A minibinder against the Acetobacter inhibitor of vertebrate lysozyme

A tyrosine stands out on one β-strand of the target, the inhibitor of vertebrate lysozyme from Acetobacter, in a region that also holds leucines, prolines and acidic loop residues. Every structure and binding outcome described here comes from computation, not measurement.

Target sequence: MKHILLLTGLALGLAGAATAHAESGKKQASAMDLSNYAAEVAQNPKNATAYRTMAALPDWVKTGRGTSSPTRPITISGKRYLVGHICEPHNCAQNQMDVLFAEDGKKAWGLVSTHVGKTLYQLPLGDPDEALMTALLASYHAENPDEGKP

Starting binder, 65 residues: MLTKEEKKKLTKKLTKETVKILKEEGVEVDDEVLKFVKNQMRQGVKFGVPSEDAIKPVVDFLKSL

A model of the two together, with the target as the first chain:
């Protein structure tokens, strides 16, 4: 099992919720569309079977009903995917998952990242190969920028 | 390296060992948990992860649920 460095403190300090609150307070008007968010993509009929096949536990992973962010397209080895992030409600720093959806909706892959004490454990879902694993790890680090700093 | 058959046998052994530990720790092992454990041990064997390094994260994760 791979161990990733455990440091999380500076990301929270830099994110300094108080300094970012102005952006999050921007009203998005009534046309708020969450269909590109990872939890909604996981439940979309196009992807739902593949997502359920990949995900098993815990319940927020299985159902895709965690806190999530917008997916974005990426290209890996010439193929297109959507990458997204889902985490345990009210516990995102401790329990999170990065997810890849195949463009055709037939397969999904995940990387569950959980802290137990100071130790980070990462548990792959759906048998990602090394290229997919690299992309999932890159997504994790984008969401957790202070992990792995010297 | 291990043959395909040896990897399959090791996966089965690690799955049984992990299930035993989970039951000793009071974690309910239904079919869904068992499938999750099997898949995690198979991935660990595929990547050559030492047995205790494959088992411990899975146990700790399932206990944290």
């Amino acid at each position: 099992m791979k161990h990733i460095l455990l440091l999380t403190g500076l990301a929270l300090g830099l994110a300094g919720a108080a300094t970012a609150h102005a952006e999050s307070g921007k009203k998005q008007a009534s046309a708020m569309d969450l269909s590109n968010y990872a939890a909604e993509v996981a439940q979309n009929p196009k992807n739902a079977t593949a997502y359920r096949t990949m995900a098993a536990l815990p319940d927020w992973v299985k159902t895709g009903r965690g806190t999530s962010s917008p997916t974005r397209p990426i290209t890996i080895s010439g193929k297109r995917y959507l990458v997204g992030h889902i985490c345990e409600p009210h516990n995102c720093a401790q329990n999170q998952m990065d997810v890849l959806f195949a463009e055709d909706g037939k397969k999904a892959w995940g990387l569950v990242s959980t802290h137990v004490g100071k130790t980070l454990y990462q548990l792959p879902l759906g048998d990602p190969d090394e290229a997919l694993m690299t992309a999932l790890l890159a997504s994790y680090h984008a969401e957790n920028p202070d992990e792995g700093k010297p | 390296m291990l043959t395909k058959e040896e990897k399959k046998k090791l996966t089965k052994k690690l799955t049984k060992e992990t299930v035993k530990i989970l039951k000793e720790e009071g974690v309910e092992v239904d079919d869904e948990v068992l499938k999750f454990v099997k898949n995690q041990m198979r991935q660990g064997v595929k990547f050559g992860v030492p047995s205790e390094d494959a088992i411990k994260p899975v146990v700790d994760f399932l206990k944290s649920l």

Each mutant carries one replacement and is compared with the baseline, the best design so far. The first baseline is the starting binder, which the model cannot place on the target with confidence.

F36M exchanges an aromatic ring in the binder's second helix for a flexible thioether chain. F36 has no contacts that can be trusted yet. Of the two, the baseline is predicted to be the better binder. The mutant's placement is also uncertain, so contacts offer no explanation.

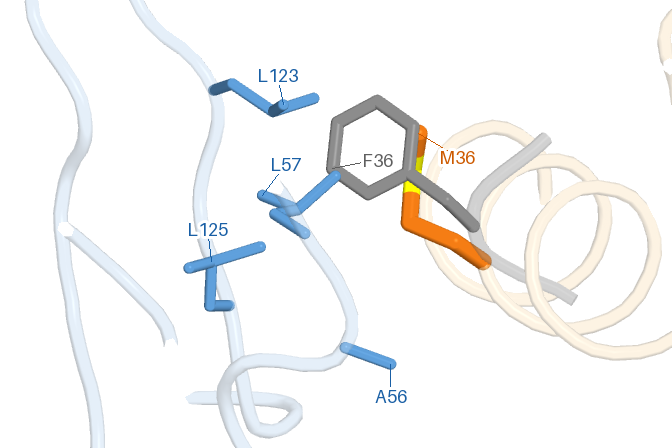
F36M near target A56, L57, L123 and L125, with the old side chain gray, the new one orange and target residues blue. These views use one predicted model apiece and draw its polar contacts as dashes; a bond that most other predictions lack is treated as absent in the text.

P57D puts a carboxylate in the binder's third helix, in place of a proline with no established partner. From what the model says, it likely diminishes binding. No reliable pose emerges. Aspartate supplies the backbone NH that proline lacks, but is itself a poor helix former.

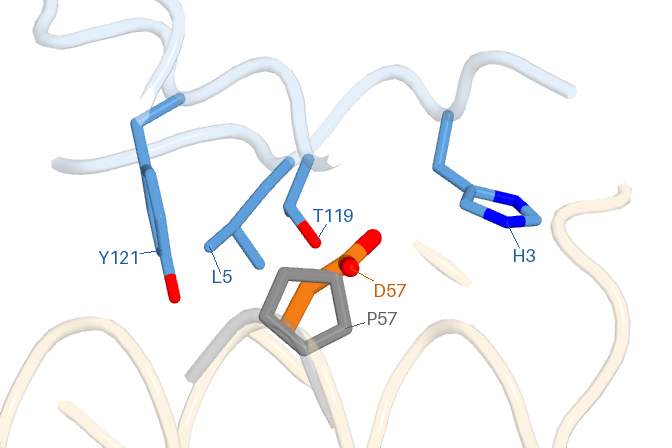
P57D near target H3, L5, T119 and Y121, with the old binder laid onto the new pose.

F36W enlarges the ring at binder position 36, whose partners are still undefined. The change is predicted to hurt binding. The complex remains unresolved, so there is no telling what the indole meets.

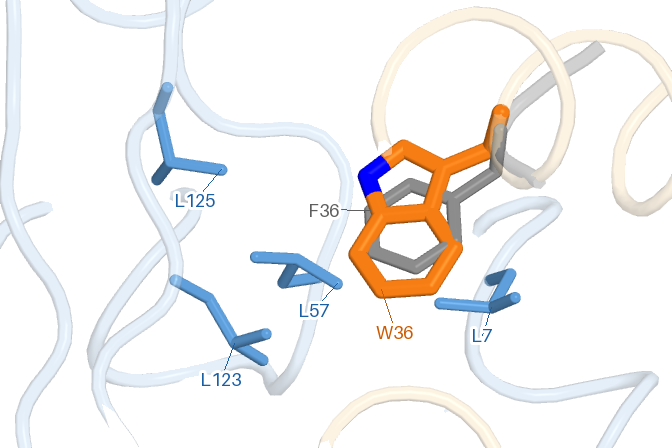
F36W near target L7, L57, L123 and L125, with the old binder laid onto the new pose.

R42I trades a positive charge in the second helix, with no known contact, for a branched hydrocarbon. This one is flagged as probably looser than the baseline in the prediction. Without a dependable pose, the loss cannot be tied to any interaction.

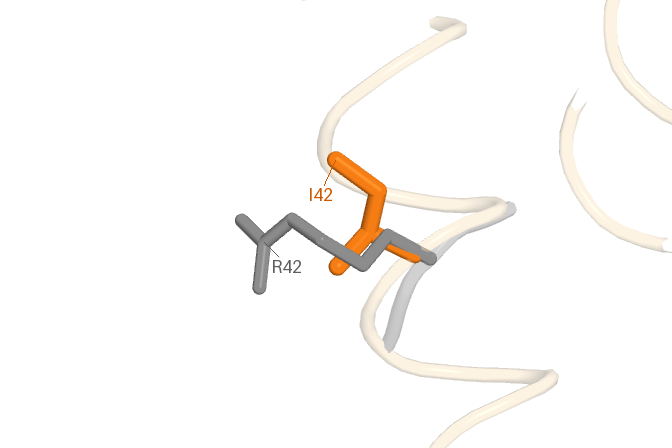
R42I with the old binder laid onto the new pose and no target residue close enough to draw.

L62R goes the other way, from hydrocarbon to positive charge, near the end of the third helix. L62 has no assignable target contact. The mutant looks like a step backward in the model. It is not confidently docked either. Arginine may disturb the binder's own helix packing, though that is a guess.

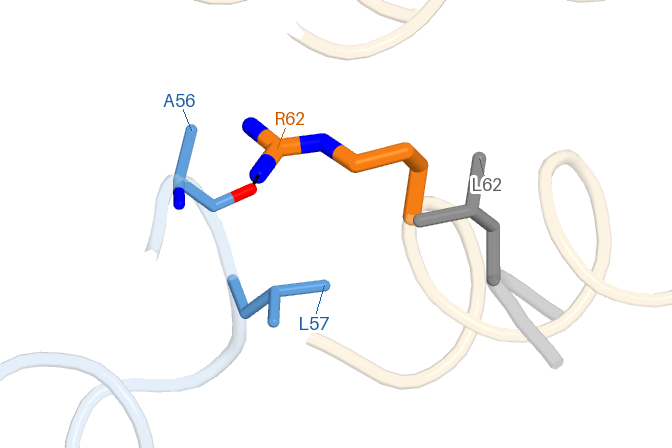
L62R near target A56 and L57.

V49F adds bulk to the loop between the binder's second and third helices, where the valine has no defined partner. Between baseline and mutant, the prediction prefers the baseline. The added ring does not settle the binder onto the target, and the cause of the decline is unclear.

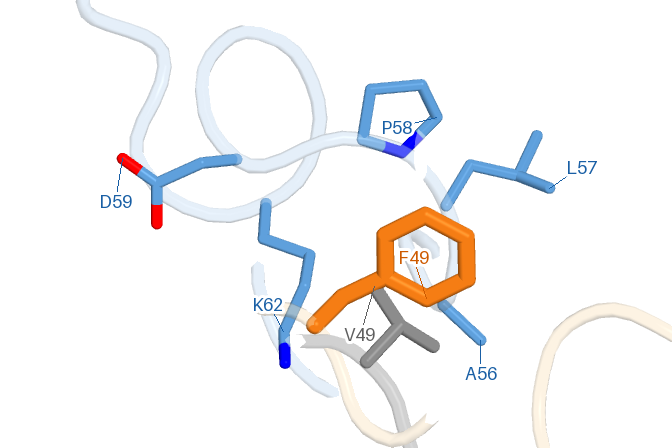
V49F near target A56, L57, P58, D59 and K62, with the old binder laid onto the new pose.

D53N removes a negative charge early in the third helix while keeping the side chain's size. The aspartate's contacts are unknown. According to the model, binding likely weakens. The pose is again uncertain. Acidic residues often stabilize the start of a helix, which may matter here.

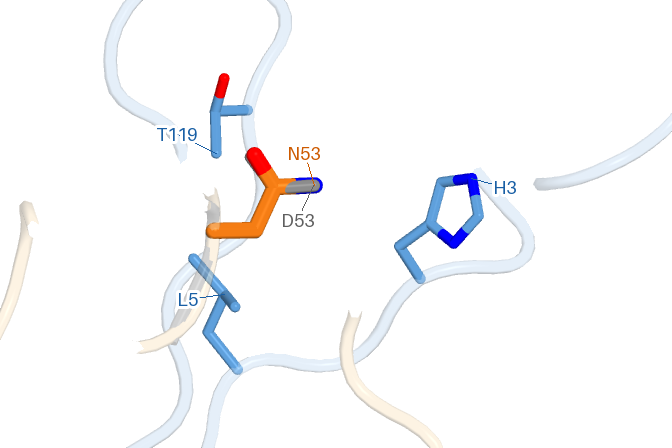
D53N near target H3, L5 and T119, with the old binder laid onto the new pose.

R42A cuts the binder's arginine, still without an identified partner, back to a methyl group. The replacement is predicted to hurt binding, and it yields no trustworthy pose. Since both small and bulky nonpolar residues fall short here, the missing charge is a plausible common cause.

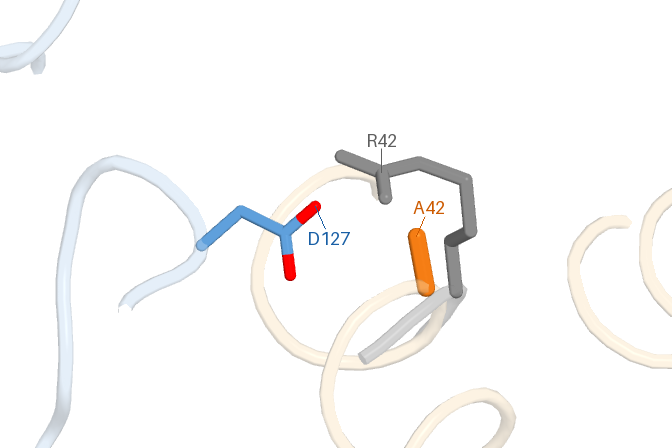
R42A near target D127.

I21L moves a side-chain branch away from the backbone in the binder's first helix. I21 has no established contact. The model flags this mutant as probably tighter than the baseline, and it is carried forward. The binder now has a pose that can be read, yet L21 makes no consistent contact with the target. The benefit is presumably indirect: leucine suits a helix better than isoleucine and may help the fold settle.

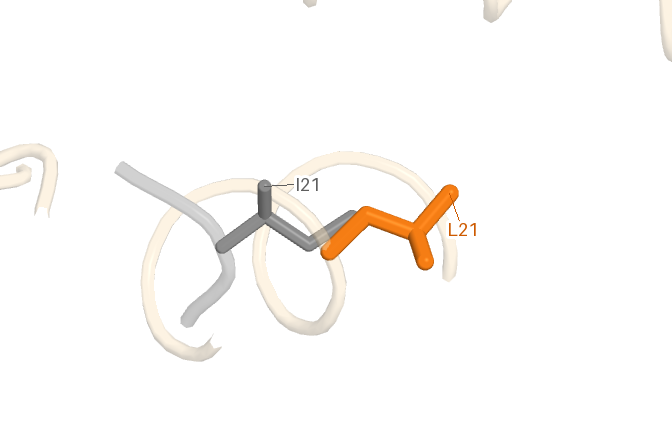
I21L, with no target residue close enough to draw.

P57M replaces the third-helix proline, which in the new baseline rests against the target's Y121. The mutant looks like a large improvement in the prediction and becomes the baseline. M57 keeps the contact with Y121 and reaches target L123, which binder F36 now touches too. A long nonpolar side chain probably covers this strand surface better than proline's compact ring, and the restored backbone NH may steady the helix. Aspartate did not help here, albeit in the starting design, which suggests that removing proline is not enough.

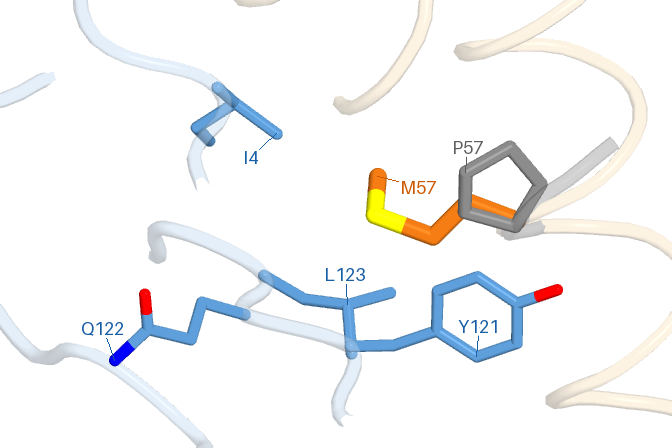
P57M near target I4, Y121, Q122 and L123.

D60S shortens and neutralizes a third-helix residue that lies against target Y121 and hydrogen-bonds to it. Of the two, the baseline is the better predicted binder. Serine still touches the tyrosine, but the hydrogen bond is gone. The carboxylate probably provides a reach and an acceptor strength that serine lacks.

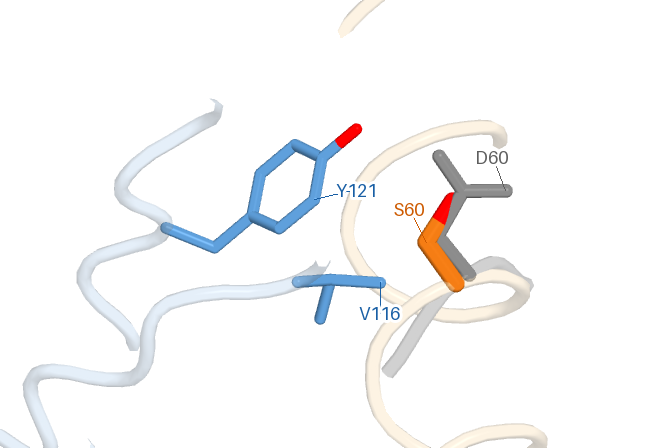
D60S near target V116 and Y121.

F36L returns to the binder's phenylalanine, now nestled among target A56, L57 and L123. From what the model says, binding likely drops sharply. Leucine retains only target L57. Farther along the helix, binder Q43 loses its packing and backbone hydrogen bond at target D127, and binder K46 loses its bond to the backbone of target P128. A broad ring seems necessary to span the hydrophobic patch, and without it the whole helix may sit differently.

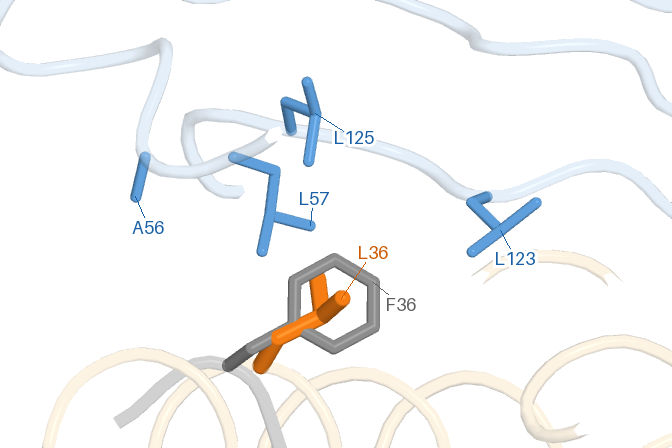
F36L near target A56, L57, L123 and L125.

N39H places an imidazole in the second helix, where the asparagine has no lasting contact with the target. The change is predicted to help binding and joins the baseline. H39 hydrogen-bonds to the backbone of target P124 and lies against target D127. Its neighbors rearrange: binder Q43 gives up its backbone bonds to P124 and D127 and its packing on D127, bonding to the D127 side chain instead, while binder K46 gains a salt bridge to that aspartate. The gain probably reflects this whole polar network as well as histidine's longer reach.

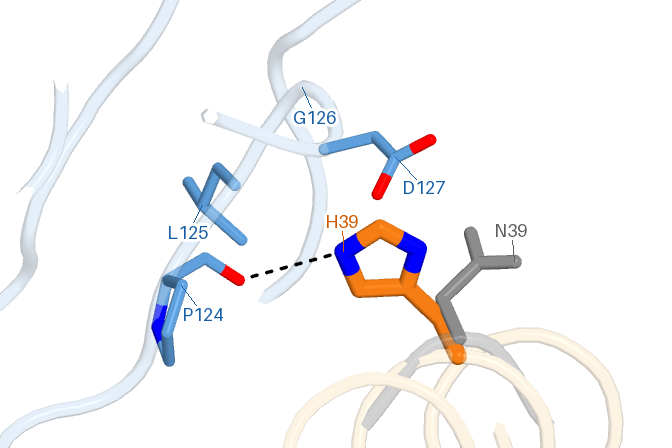
N39H near target P124, L125, G126 and D127.

R42K swaps one positive residue for another at a binder position that now forms a salt bridge with target D127. The model flags it as probably indistinguishable from the baseline, so arginine stays. Lysine makes the same salt bridge. Together with the earlier isoleucine and alanine mutants, this suggests that charge matters more than the shape of the charged group.

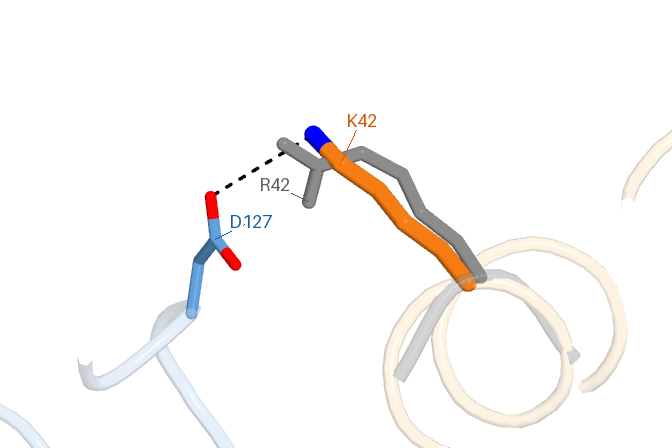
R42K near target D127.

Q43F puts an aromatic ring in place of the second-helix glutamine that touches target P124 and hydrogen-bonds to target D127. The mutant looks like a step backward in the prediction. F43 lies against target P124 and P128 but cannot bond to the aspartate. Binder F36 and H39 gain contact with target L125, and H39 bonds to the backbone of target G126. However, H39 leaves D127, binder K46 loses its bond to the P128 backbone, and binder F47 separates from target M133. The new packing apparently does not repay the disruption around the acidic loop.

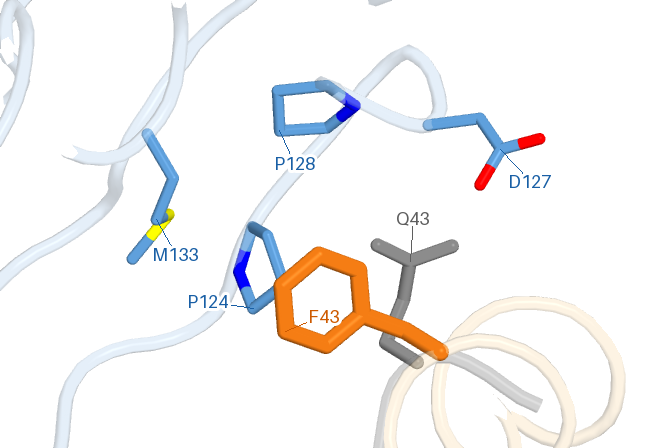
Q43F near target P124, D127, P128 and M133.

L62E introduces a negative charge at a binder leucine that only grazes target L57. Of the two, the baseline is predicted to bind far better. The mutant can no longer be placed reliably, more than so light a contact would explain. With arginine also unfavorable here, a reasonable inference is that L62 supports the binder's own hydrophobic packing, where either charge is costly.

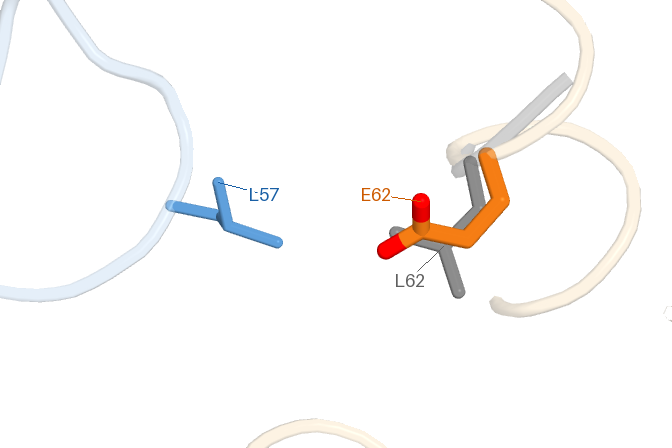
L62E near target L57, with the mutant laid onto the earlier design's pose.

F36W is tried again on the current baseline, in which binder F36 contacts target A56, L57 and L123. From what the model says, it likely has no real effect on binding, and phenylalanine is kept. The indole packs against target L57 and L123 and hydrogen-bonds to the L57 backbone, but does not keep the A56 contact. Binder F47 gains target E130, while binder F61 and L65 lose target L57. These shifts may simply cancel. The same replacement was unfavorable in the starting design, so tolerance for the larger ring seems to depend on the rest of the binder.

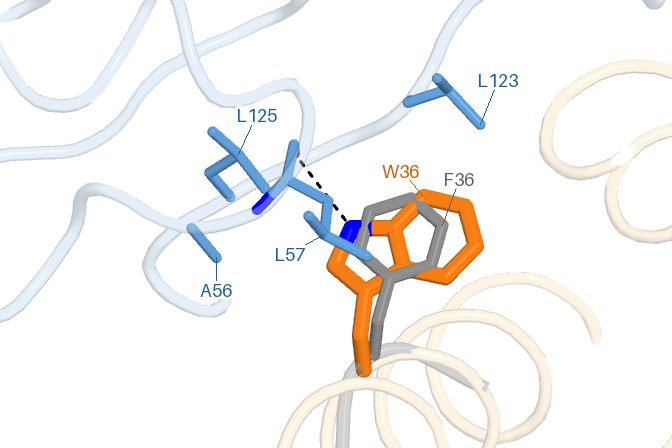
F36W near target A56, L57, L123 and L125, with the old binder laid onto the new pose.

Q43N shortens by one methylene the binder glutamine that rests on target P124 and bonds to target D127. The change is predicted to hurt binding. Asparagine keeps the proline contact but loses the hydrogen bond, probably because its amide falls short. Phenylalanine lost the same bond, so this position appears to need both polarity and length.

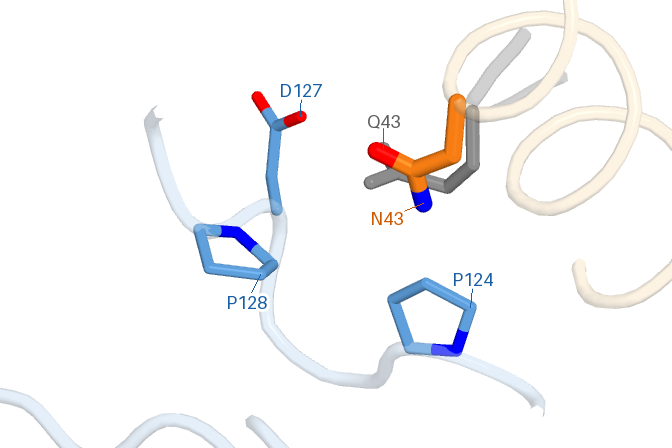
Q43N near target P124, D127 and P128.

The best design overall carries I21L, P57M and N39H. It is predicted to bind far better than the starting binder, and its interface is modelled with confidence.

Final sequence: MLTKEEKKKLTKKLTKETVKLLKEEGVEVDDEVLKFVKHQMRQGVKFGVPSEDAIKMVVDFLKSL

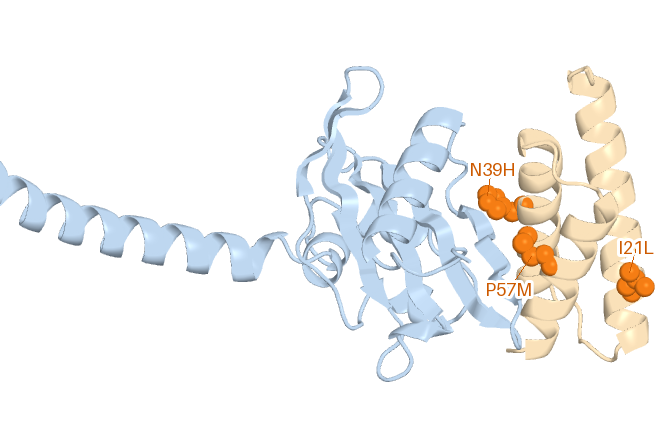
The final complex, with the target pale blue, the binder pale orange and side chains that differ from the start as orange spheres.

The predictions favor a binder that covers the target's hydrophobic surface at A56, L57, Y121 and L123. Binder position 36 does best with an aromatic ring, phenylalanine or, in the developed design, tryptophan. Position 57 favors methionine's long nonpolar chain, and position 60 an aspartate that bonds to target Y121. Binder F61, S64 and L65 extend the packing across target L57, P58, T114 and V116, though these positions were never varied.

At the target's loop around D127, the predictions favor polar and positive side chains with enough reach: histidine at binder position 39, arginine or lysine at 42, and glutamine at 43. Other modelled contacts, also untested by replacement, include binder K46 with target D127, binder Q40 with target L123 and P124, and binder F47 with target D129 and M133. Binder E32 pairs with target K62, although it also sits near the like charge of target D59.

Leucines at binder positions 21 and 62 are favored despite little or no target contact, probably because they support the fold. The predictions argue against a nonaromatic residue at 36, a nonpolar one at 42, a charge at 62, and any replacement at 43 or 60 that gives up the hydrogen bond.